The target was an aminotransferase from Pseudomonadota.

Target sequence: MSWPCSSSGWNLSADPSLELRRIAQQAIVHGGRLEAVARNWGCLPEQILDLSTGVYPGGPPAWLAQWFGQHAHLAARYPDDKGEPARTALSEALGVQPESVCVGAGAQAFIEVLVQAMGWRTLAIETPCYAEPLRAAQRAGCRIRSFAKSQGPAPADAVWITSPHNPDGALRDFPIGRRGVLDESYLPFVDRRRLGVMADVIRLGSLTKLFAIPGLRIGYVVARPDIIKKIRRWLPPWPVATPTLHLLPHLLQGAEERDASMAEVRRRLEKLLLRYGWQVLPSKASFVLARSPGRMPAFSEHRILVRMFPEWPELQGWVRFGLPAAQEGWNRLEAALHD

Starting minibinder sequence: MKMYLVKMEGVIYNEATMEEKSTEATMRVPRDDDNFIEDLLSLLAPYFKKAGLDLDKDGVEVFITDESIEFRLRDKDDENINVYVRVKIIKVID

Predicted complex (target, then binder):
Amino acid sequence: MSWPCSSSGWNLSADPSLELRRIAQQAIVHGGRLEAVARNWGCLPEQILDLSTGVYPGGPPAWLAQWFGQHAHLAARYPDDKGEPARTALSEALGVQPESVCVGAGAQAFIEVLVQAMGWRTLAIETPCYAEPLRAAQRAGCRIRSFAKSQGPAPADAVWITSPHNPDGALRDFPIGRRGVLDESYLPFVDRRRLGVMADVIRLGSLTKLFAIPGLRIGYVVARPDIIKKIRRWLPPWPVATPTLHLLPHLLQGAEERDASMAEVRRRLEKLLLRYGWQVLPSKASFVLARSPGRMPAFSEHRILVRMFPEWPELQGWVRFGLPAAQEGWNRLEAALHD
Amino acid sequence: MKMYLVKMEGVIYNEATMEEKSTEATMRVPRDDDNFIEDLLSLLAPYFKKAGLDLDKDGVEVFITDESIEFRLRDKDDENINVYVRVKIIKVID
């Protein structure tokens, strides 16, 4: 018996996979969301202040367009099968050996395969959370052992920890003696360098949020080399485009400056929300979770897109704000908060 | 026949306006582990129909944890309207 009995004697996870596989095959896809919102509001996507994501507010590096123009010929070449030169560049930036690094098409590519690749039959995961690990576990027939922040993880084959956590932005420690995934996608890059290769823990990271390049699909895992080899068997051949692999070494040179800039912008947002009476949770991420002091502002009337959590009853009245960049965006946000 | 007494917490969410409307109910569901999810959906559909929503059961996403069953659905007629439901079993009743 892998679970304690509830007070009701009920175990919801006994055999949910058959029913869920039939129903969940119709999962909703969210492609083109900004454009769909723009149509609903009767405006252009460019007119929306998009605070619904945790992407770096200053946008991609200013040199990116010129770099692509100068390197368009890379599109004609199949990618390196081990993800070079990105793999080696990442290993150097993270302070680990290349054999402990695997690159993939965003952190999402790994989320989709890790549970199956590792053969975990039960997964403890903190909720409220980002839903994709839940979807991946269910598709793999893996039983989900949810827990609240205050409870700590239940017994399971593996634990899924996100630090900083989505949506509250706070750091989490990986539980001592456990195995599983530490998702560091929102951790300042300078702090990722200190983690090293963790025994029986798969570090999972995104590079797209820090560099504001979500369309280029680049992420990584760090783990023991034997685990890396196991994971690679589940990835498609050529998982990352050649231009993206060659771009990454140049992107990494700017990581520390972006970490510092993001922290400054986050603090400004925290102060603004506090000034308008919001309950603000301290954050180490590229977003802030805050609770409205009363009536929710009409963000849509100001062409502001924020992240609400209707899927989590415990987050009713809470909003996750991404970080504004331009002064016009700051002015628009303040106007909405004032109303 | 043995039944589960369940608590349902629901939120109707309009993506266009970012407005939420909460609802909750207690429901009785047959104790049939093989059909439990379908039985729940069969109770949820008429519940929300009274609020004017025609839920798209073909597009439902279901998450089962050791604590709850969570449904994510969309209205058939208005793609901006989403429904999120959390169900917890309170007890078995005879």

All structures and binding effects described here came from computation, not from measurement.

The first candidate carried p.Gly59Ser, in a binder loop where glycine only grazed the target's Gln26 and Ile28. Our read on the prediction was that it probably made no real difference to affinity. Serine merely brushed Gln26, so its small side chain seemed to add little. The starting sequence remained the working design.

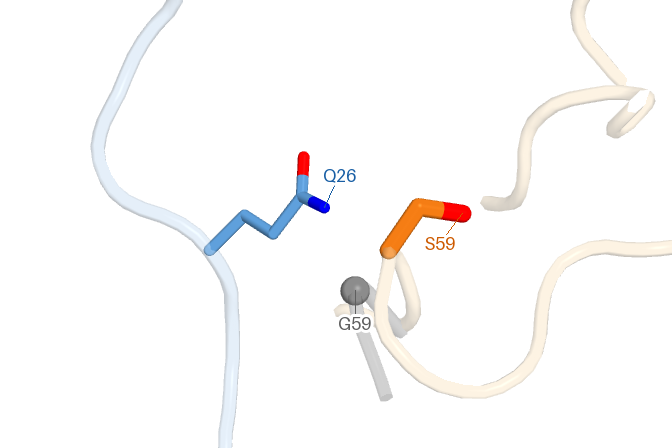
The binder mutation p.Gly59Ser near target Gln26, with the old side chain in gray, the new one in orange and target residues in blue. These views use one predicted model apiece and draw its polar contacts as dashes; the discussion ignores those that don't recur across predictions.

Next came p.Arg72Lys in strand 4 together with p.Ile89Gln in strand 5. Binder Arg72 had rested against target Glu311, close to the like charge of target Arg135, while binder Ile89 lay against target Trp10. As modeled, the pair appeared to impair binding severely. The binder could not be placed reliably, leaving no new contacts to interpret. A polar amide may have been a poor partner for tryptophan, but either mutation could have been responsible, and both were dropped.

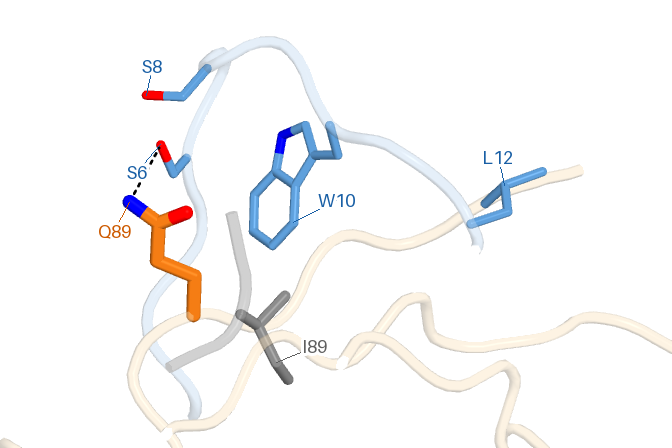
The p.Ile89Gln site with target Ser6, Ser8, Trp10 and Leu12.

The mutation p.Tyr84Arg replaced a strand 5 tyrosine that sat against the target's Pro310 and Glu311. The prediction classified this mutant as strongly affinity-reducing. No dependable bound arrangement emerged. Aromatic rings stack well on proline, and a flexible, charged arginine plausibly could not supply that flat surface, even with a glutamate nearby. Tyrosine stayed.

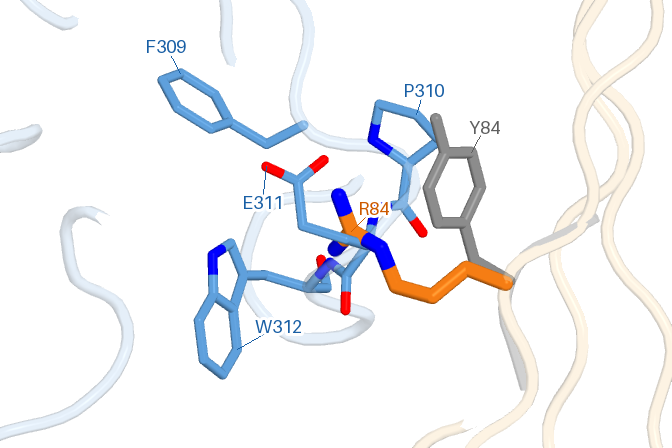
The p.Tyr84Arg variant laid onto the earlier design's pose, beside target Phe309, Pro310, Glu311 and Trp312.

In strand 2, p.Glu20Gln removed the charge from a side chain lying along target Met308 and Pro310. All told, the variant was predicted to bind about as well as the working design. Glutamine exchanged that packing for a hydrogen bond to target Gln316, and binder Met18 picked up the contact with Met308. Gains and losses may have canceled, and the mutation was not kept.

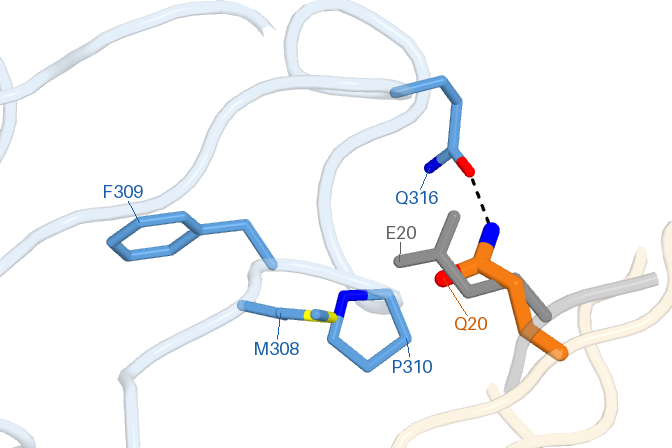
The p.Glu20Gln site among target Met308, Phe309, Pro310 and Gln316.

Another candidate combined p.Glu9Gln in strand 1 with p.Ser22Pro in strand 2. Binder Glu9 had scarcely reached target Pro313, and binder Ser22 had hydrogen-bonded to target Gln316. Predicted binding after these mutations was improved. Gln9 now settled against Pro313, whereas Pro22 made no lasting target contact. A neutral amide may have suited the proline surface better than a charge, or Pro22 may have stiffened the binder's backbone, but neither mutation was tried alone. Both entered the working design.

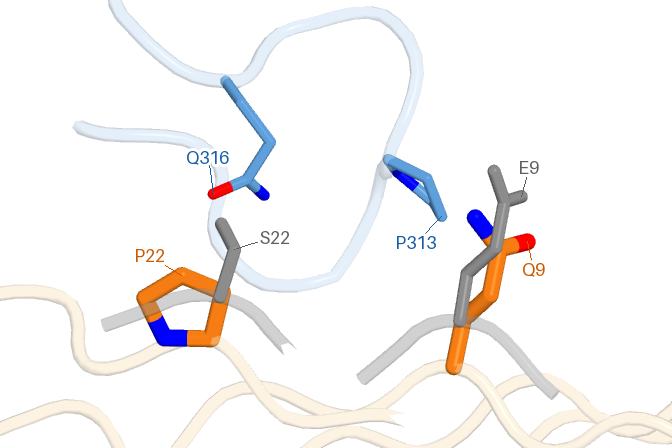
The mutations p.Glu9Gln and p.Ser22Pro with target Pro313 and Gln316.

In strand 3, p.Phe63Leu replaced an aromatic ring that leaned on the target's Leu134 and Arg135. Here the computed binding verdict was favorable. Leucine kept both partners, and elsewhere binder Ile37 regained a contact with target Ile23. The local contacts did not explain the gain, although a smaller hydrophobic side chain may have fitted more easily. Leu63 was carried forward.

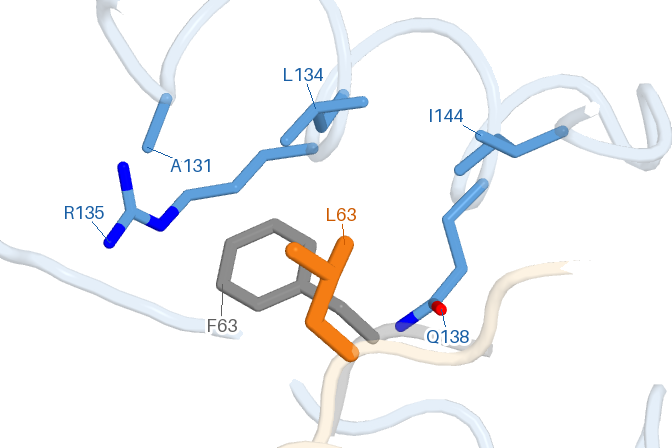
The p.Phe63Leu site facing target Ala131, Leu134, Arg135, Gln138 and Ile144.

On the same strand, p.Glu61Asn altered a residue that touched target Ala27 and formed a salt bridge with target Arg135. Our read on the model was a probable loss in affinity. Asparagine still met Ala27 but no longer engaged Arg135, presumably because it lacked both the reach and the negative charge. A new hydrogen bond from binder Arg74 to target His30 apparently did not compensate, and Glu61 was retained.

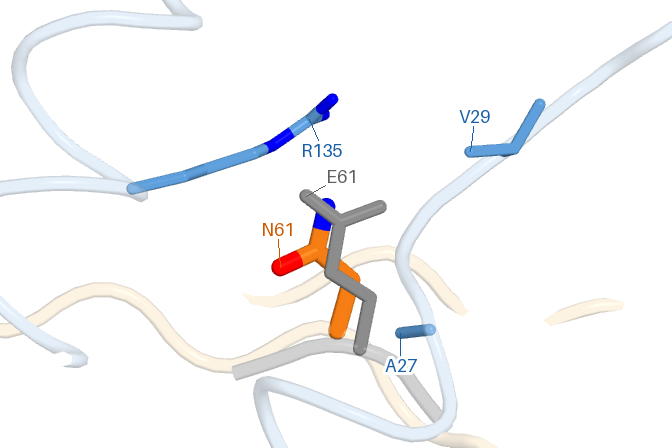
The p.Glu61Asn site beside target Ala27, Val29 and Arg135.

The loop mutation p.Glu67Ser shortened a side chain that only skimmed target Trp10, Leu12 and Ser146. When modeled, it appeared to leave binding essentially unaffected. Serine skimmed the same residues, suggesting that neither length nor charge mattered much there at this stage. The working design kept its glutamate.

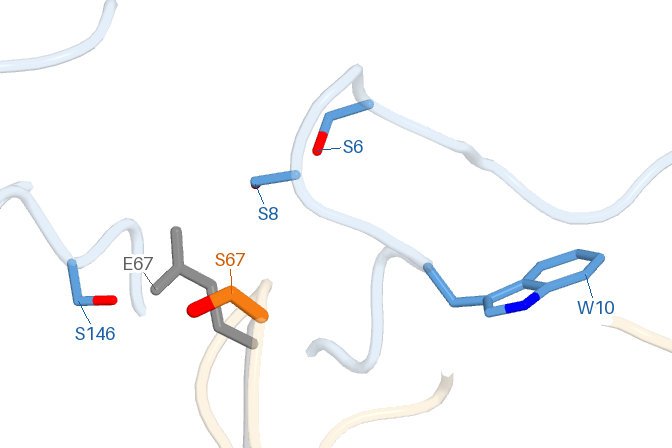
The p.Glu67Ser site with target Ser6, Ser8, Trp10 and Ser146.

The following candidate paired p.Val11Thr in strand 1 with p.Ala16Leu in a loop. Binder Val11 had contacted target Pro310 and Gln316, while binder Ala16 touched target Asn40 and made a backbone hydrogen bond to target Trp41. The double mutant's predicted classification was affinity-enhancing. Thr11 held on to Pro310, binder Pro22 took over the Gln316 contact, and Leu16 preserved alanine's interactions. Leucine might have covered more of the target helix, but the contacts offered no clear explanation, and neither mutation could be credited alone. Both were adopted.

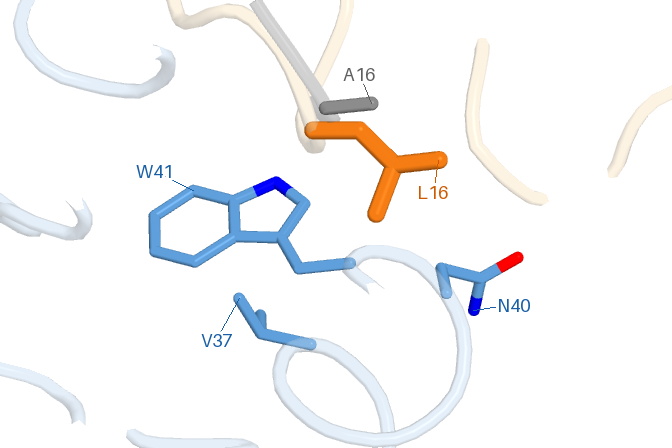
The p.Ala16Leu site next to target Val37, Asn40 and Trp41.

Then p.Leu63Ser was tried with p.Ile89Asp. In the working design, Leu63 nestled against target Leu134 and Gln138, and Ile89 against target Trp3 and Trp10. All told, this variant was expected to bind far more weakly. Ser63 hardly reached Gln138, and Asp89 found no stable partner. The binder shifted, its Tyr4 leaving Trp10 and its Asp66 losing hydrogen bonds to target Ser146. Stripping hydrophobic packing from separate patches was the likely cause, though each mutation's share was unknown. Neither was kept.

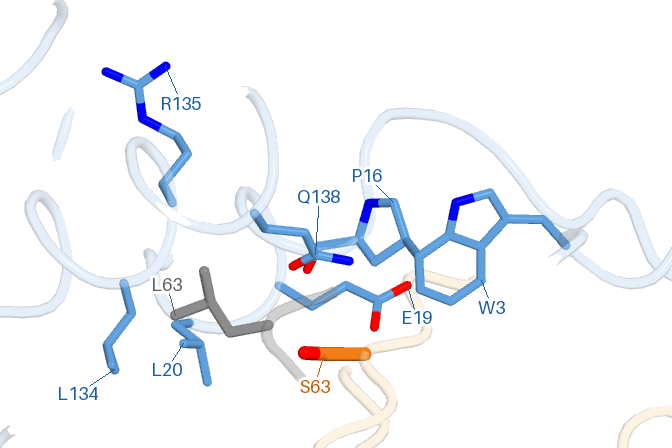
The p.Leu63Ser site, with target residues including Leu134, Arg135 and Gln138.

A further candidate joined p.Leu63Ile, at the position facing target Leu134 and Gln138, to p.Lys91Met, at a strand 5 position with no consistent target contact. Predicted binding afterward was, tentatively, unchanged. Ile63 retained the packing with Leu134, and Met91 remained unengaged. Position 63 thus seemed to tolerate either branched hydrophobic residue. The working design stood as it was.

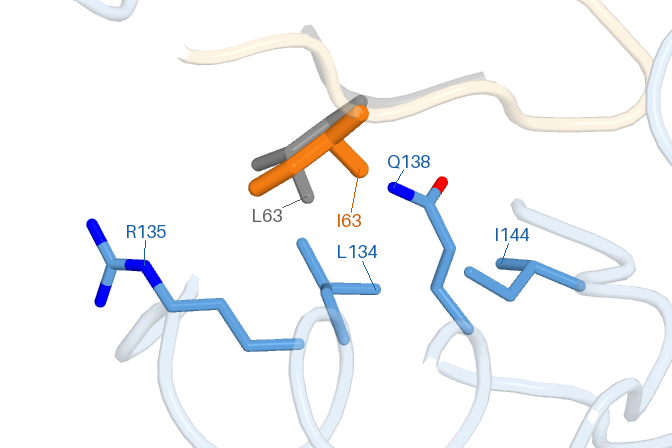
The p.Leu63Ile site among target Leu134, Arg135, Gln138 and Ile144.

The mutations p.Glu38Gln in helix 1 and p.Leu73Met in strand 4 changed binder residues that, at this point, had no persistent contact with the target. For this pair, the modeled binding verdict was neutral. Neither replacement engaged the target. The binder moved, gaining some contacts, such as its Leu16 with target Val37, and losing others, such as its Tyr4 with target Trp10. The exchange appeared to be roughly even, and both mutations were set aside.

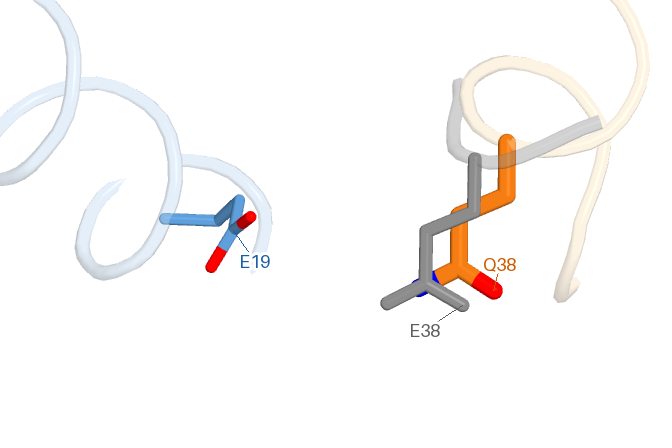
The p.Glu38Gln site near target Glu19.

Back in strand 3, p.Thr65Ile replaced a threonine resting on the target's Ile144 and Ser146. Our read on the prediction was a probable gain in affinity. Isoleucine touched those residues only lightly, along with target Thr127, Leu134 and Trp312, so direct contacts did not readily account for the result. This largely nonpolar neighborhood may have preferred a hydrocarbon to a hydroxyl. New packing of binder Leu16 on target Val37 and binder Val62 on target Leu20 could also have helped. Ile65 joined the working design.

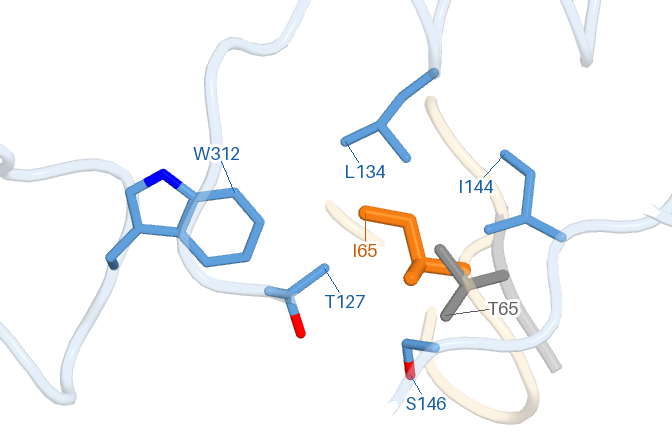
The p.Thr65Ile site with target Thr127, Leu134, Ile144, Ser146 and Trp312.

In strand 5, p.Ile89Leu changed an isoleucine that by now had no steady hold on the target. In the model, the mutation appeared to enhance binding. Leucine lay against target Gly9 and Trp10, binder Tyr4 and Val6 also closed on Trp10, and Tyr4 hydrogen-bonded to the backbone of target Asn11. Moving the side chain's branch point outward probably let a hydrophobic cluster form around the tryptophan, outweighing the lost contact between binder Leu63 and target Leu134. The mutation was kept.

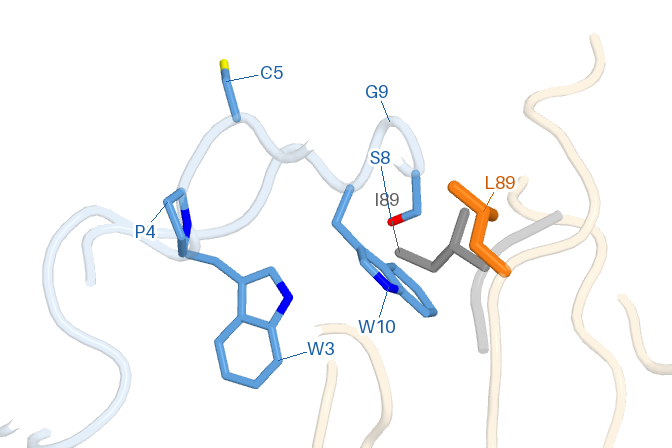
The p.Ile89Leu site, with target residues including Trp3, Gly9 and Trp10.

That candidate was the best overall. It carried p.Glu9Gln, p.Val11Thr, p.Ala16Leu, p.Ser22Pro, p.Phe63Leu, p.Thr65Ile and p.Ile89Leu, had a confidently modeled interface, and was predicted to bind far better than the starting design.

Final sequence: MKMYLVKMQGTIYNELTMEEKPTEATMRVPRDDDNFIEDLLSLLAPYFKKAGLDLDKDGVEVLIIDESIEFRLRDKDDENINVYVRVKLIKVID

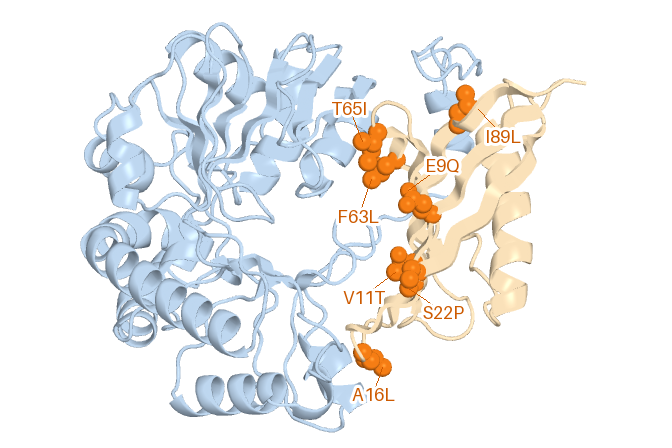
The whole final complex, with the target in pale blue, the binder in pale orange and the side chains that differ from the start as orange spheres.

Taken together, the predictions favored well-fitted nonpolar side chains at several patches. Around target Trp10, they preferred leucine at binder position 89, supported by binder Tyr4 and Val6. Near target Leu134, Arg135 and Ile144, they favored leucine or isoleucine at binder position 63 and isoleucine at 65, with glutamate at 61 to pair with Arg135. At target Pro310 and Glu311, they favored keeping the aromatic binder Tyr84. The binder's Gln9 with Pro22, and Thr11 with Leu16, were supported only as pairs.

The final model also seated binder Met18 against target Trp41 and Phe299, placed binder Phe36 and Ile37 on the target's N-terminal region, and linked the backbone of binder strand 3 to target Gln138, though these contacts were not directly tested. The predictions argued against arginine at binder position 84 and against giving up the salt bridge at 61. They also warned against polar or charged residues at 63 and 89, although that evidence came only from double mutants. The mutations tried at binder positions 20, 38, 59, 67, 73 and 91 offered no predicted advantage.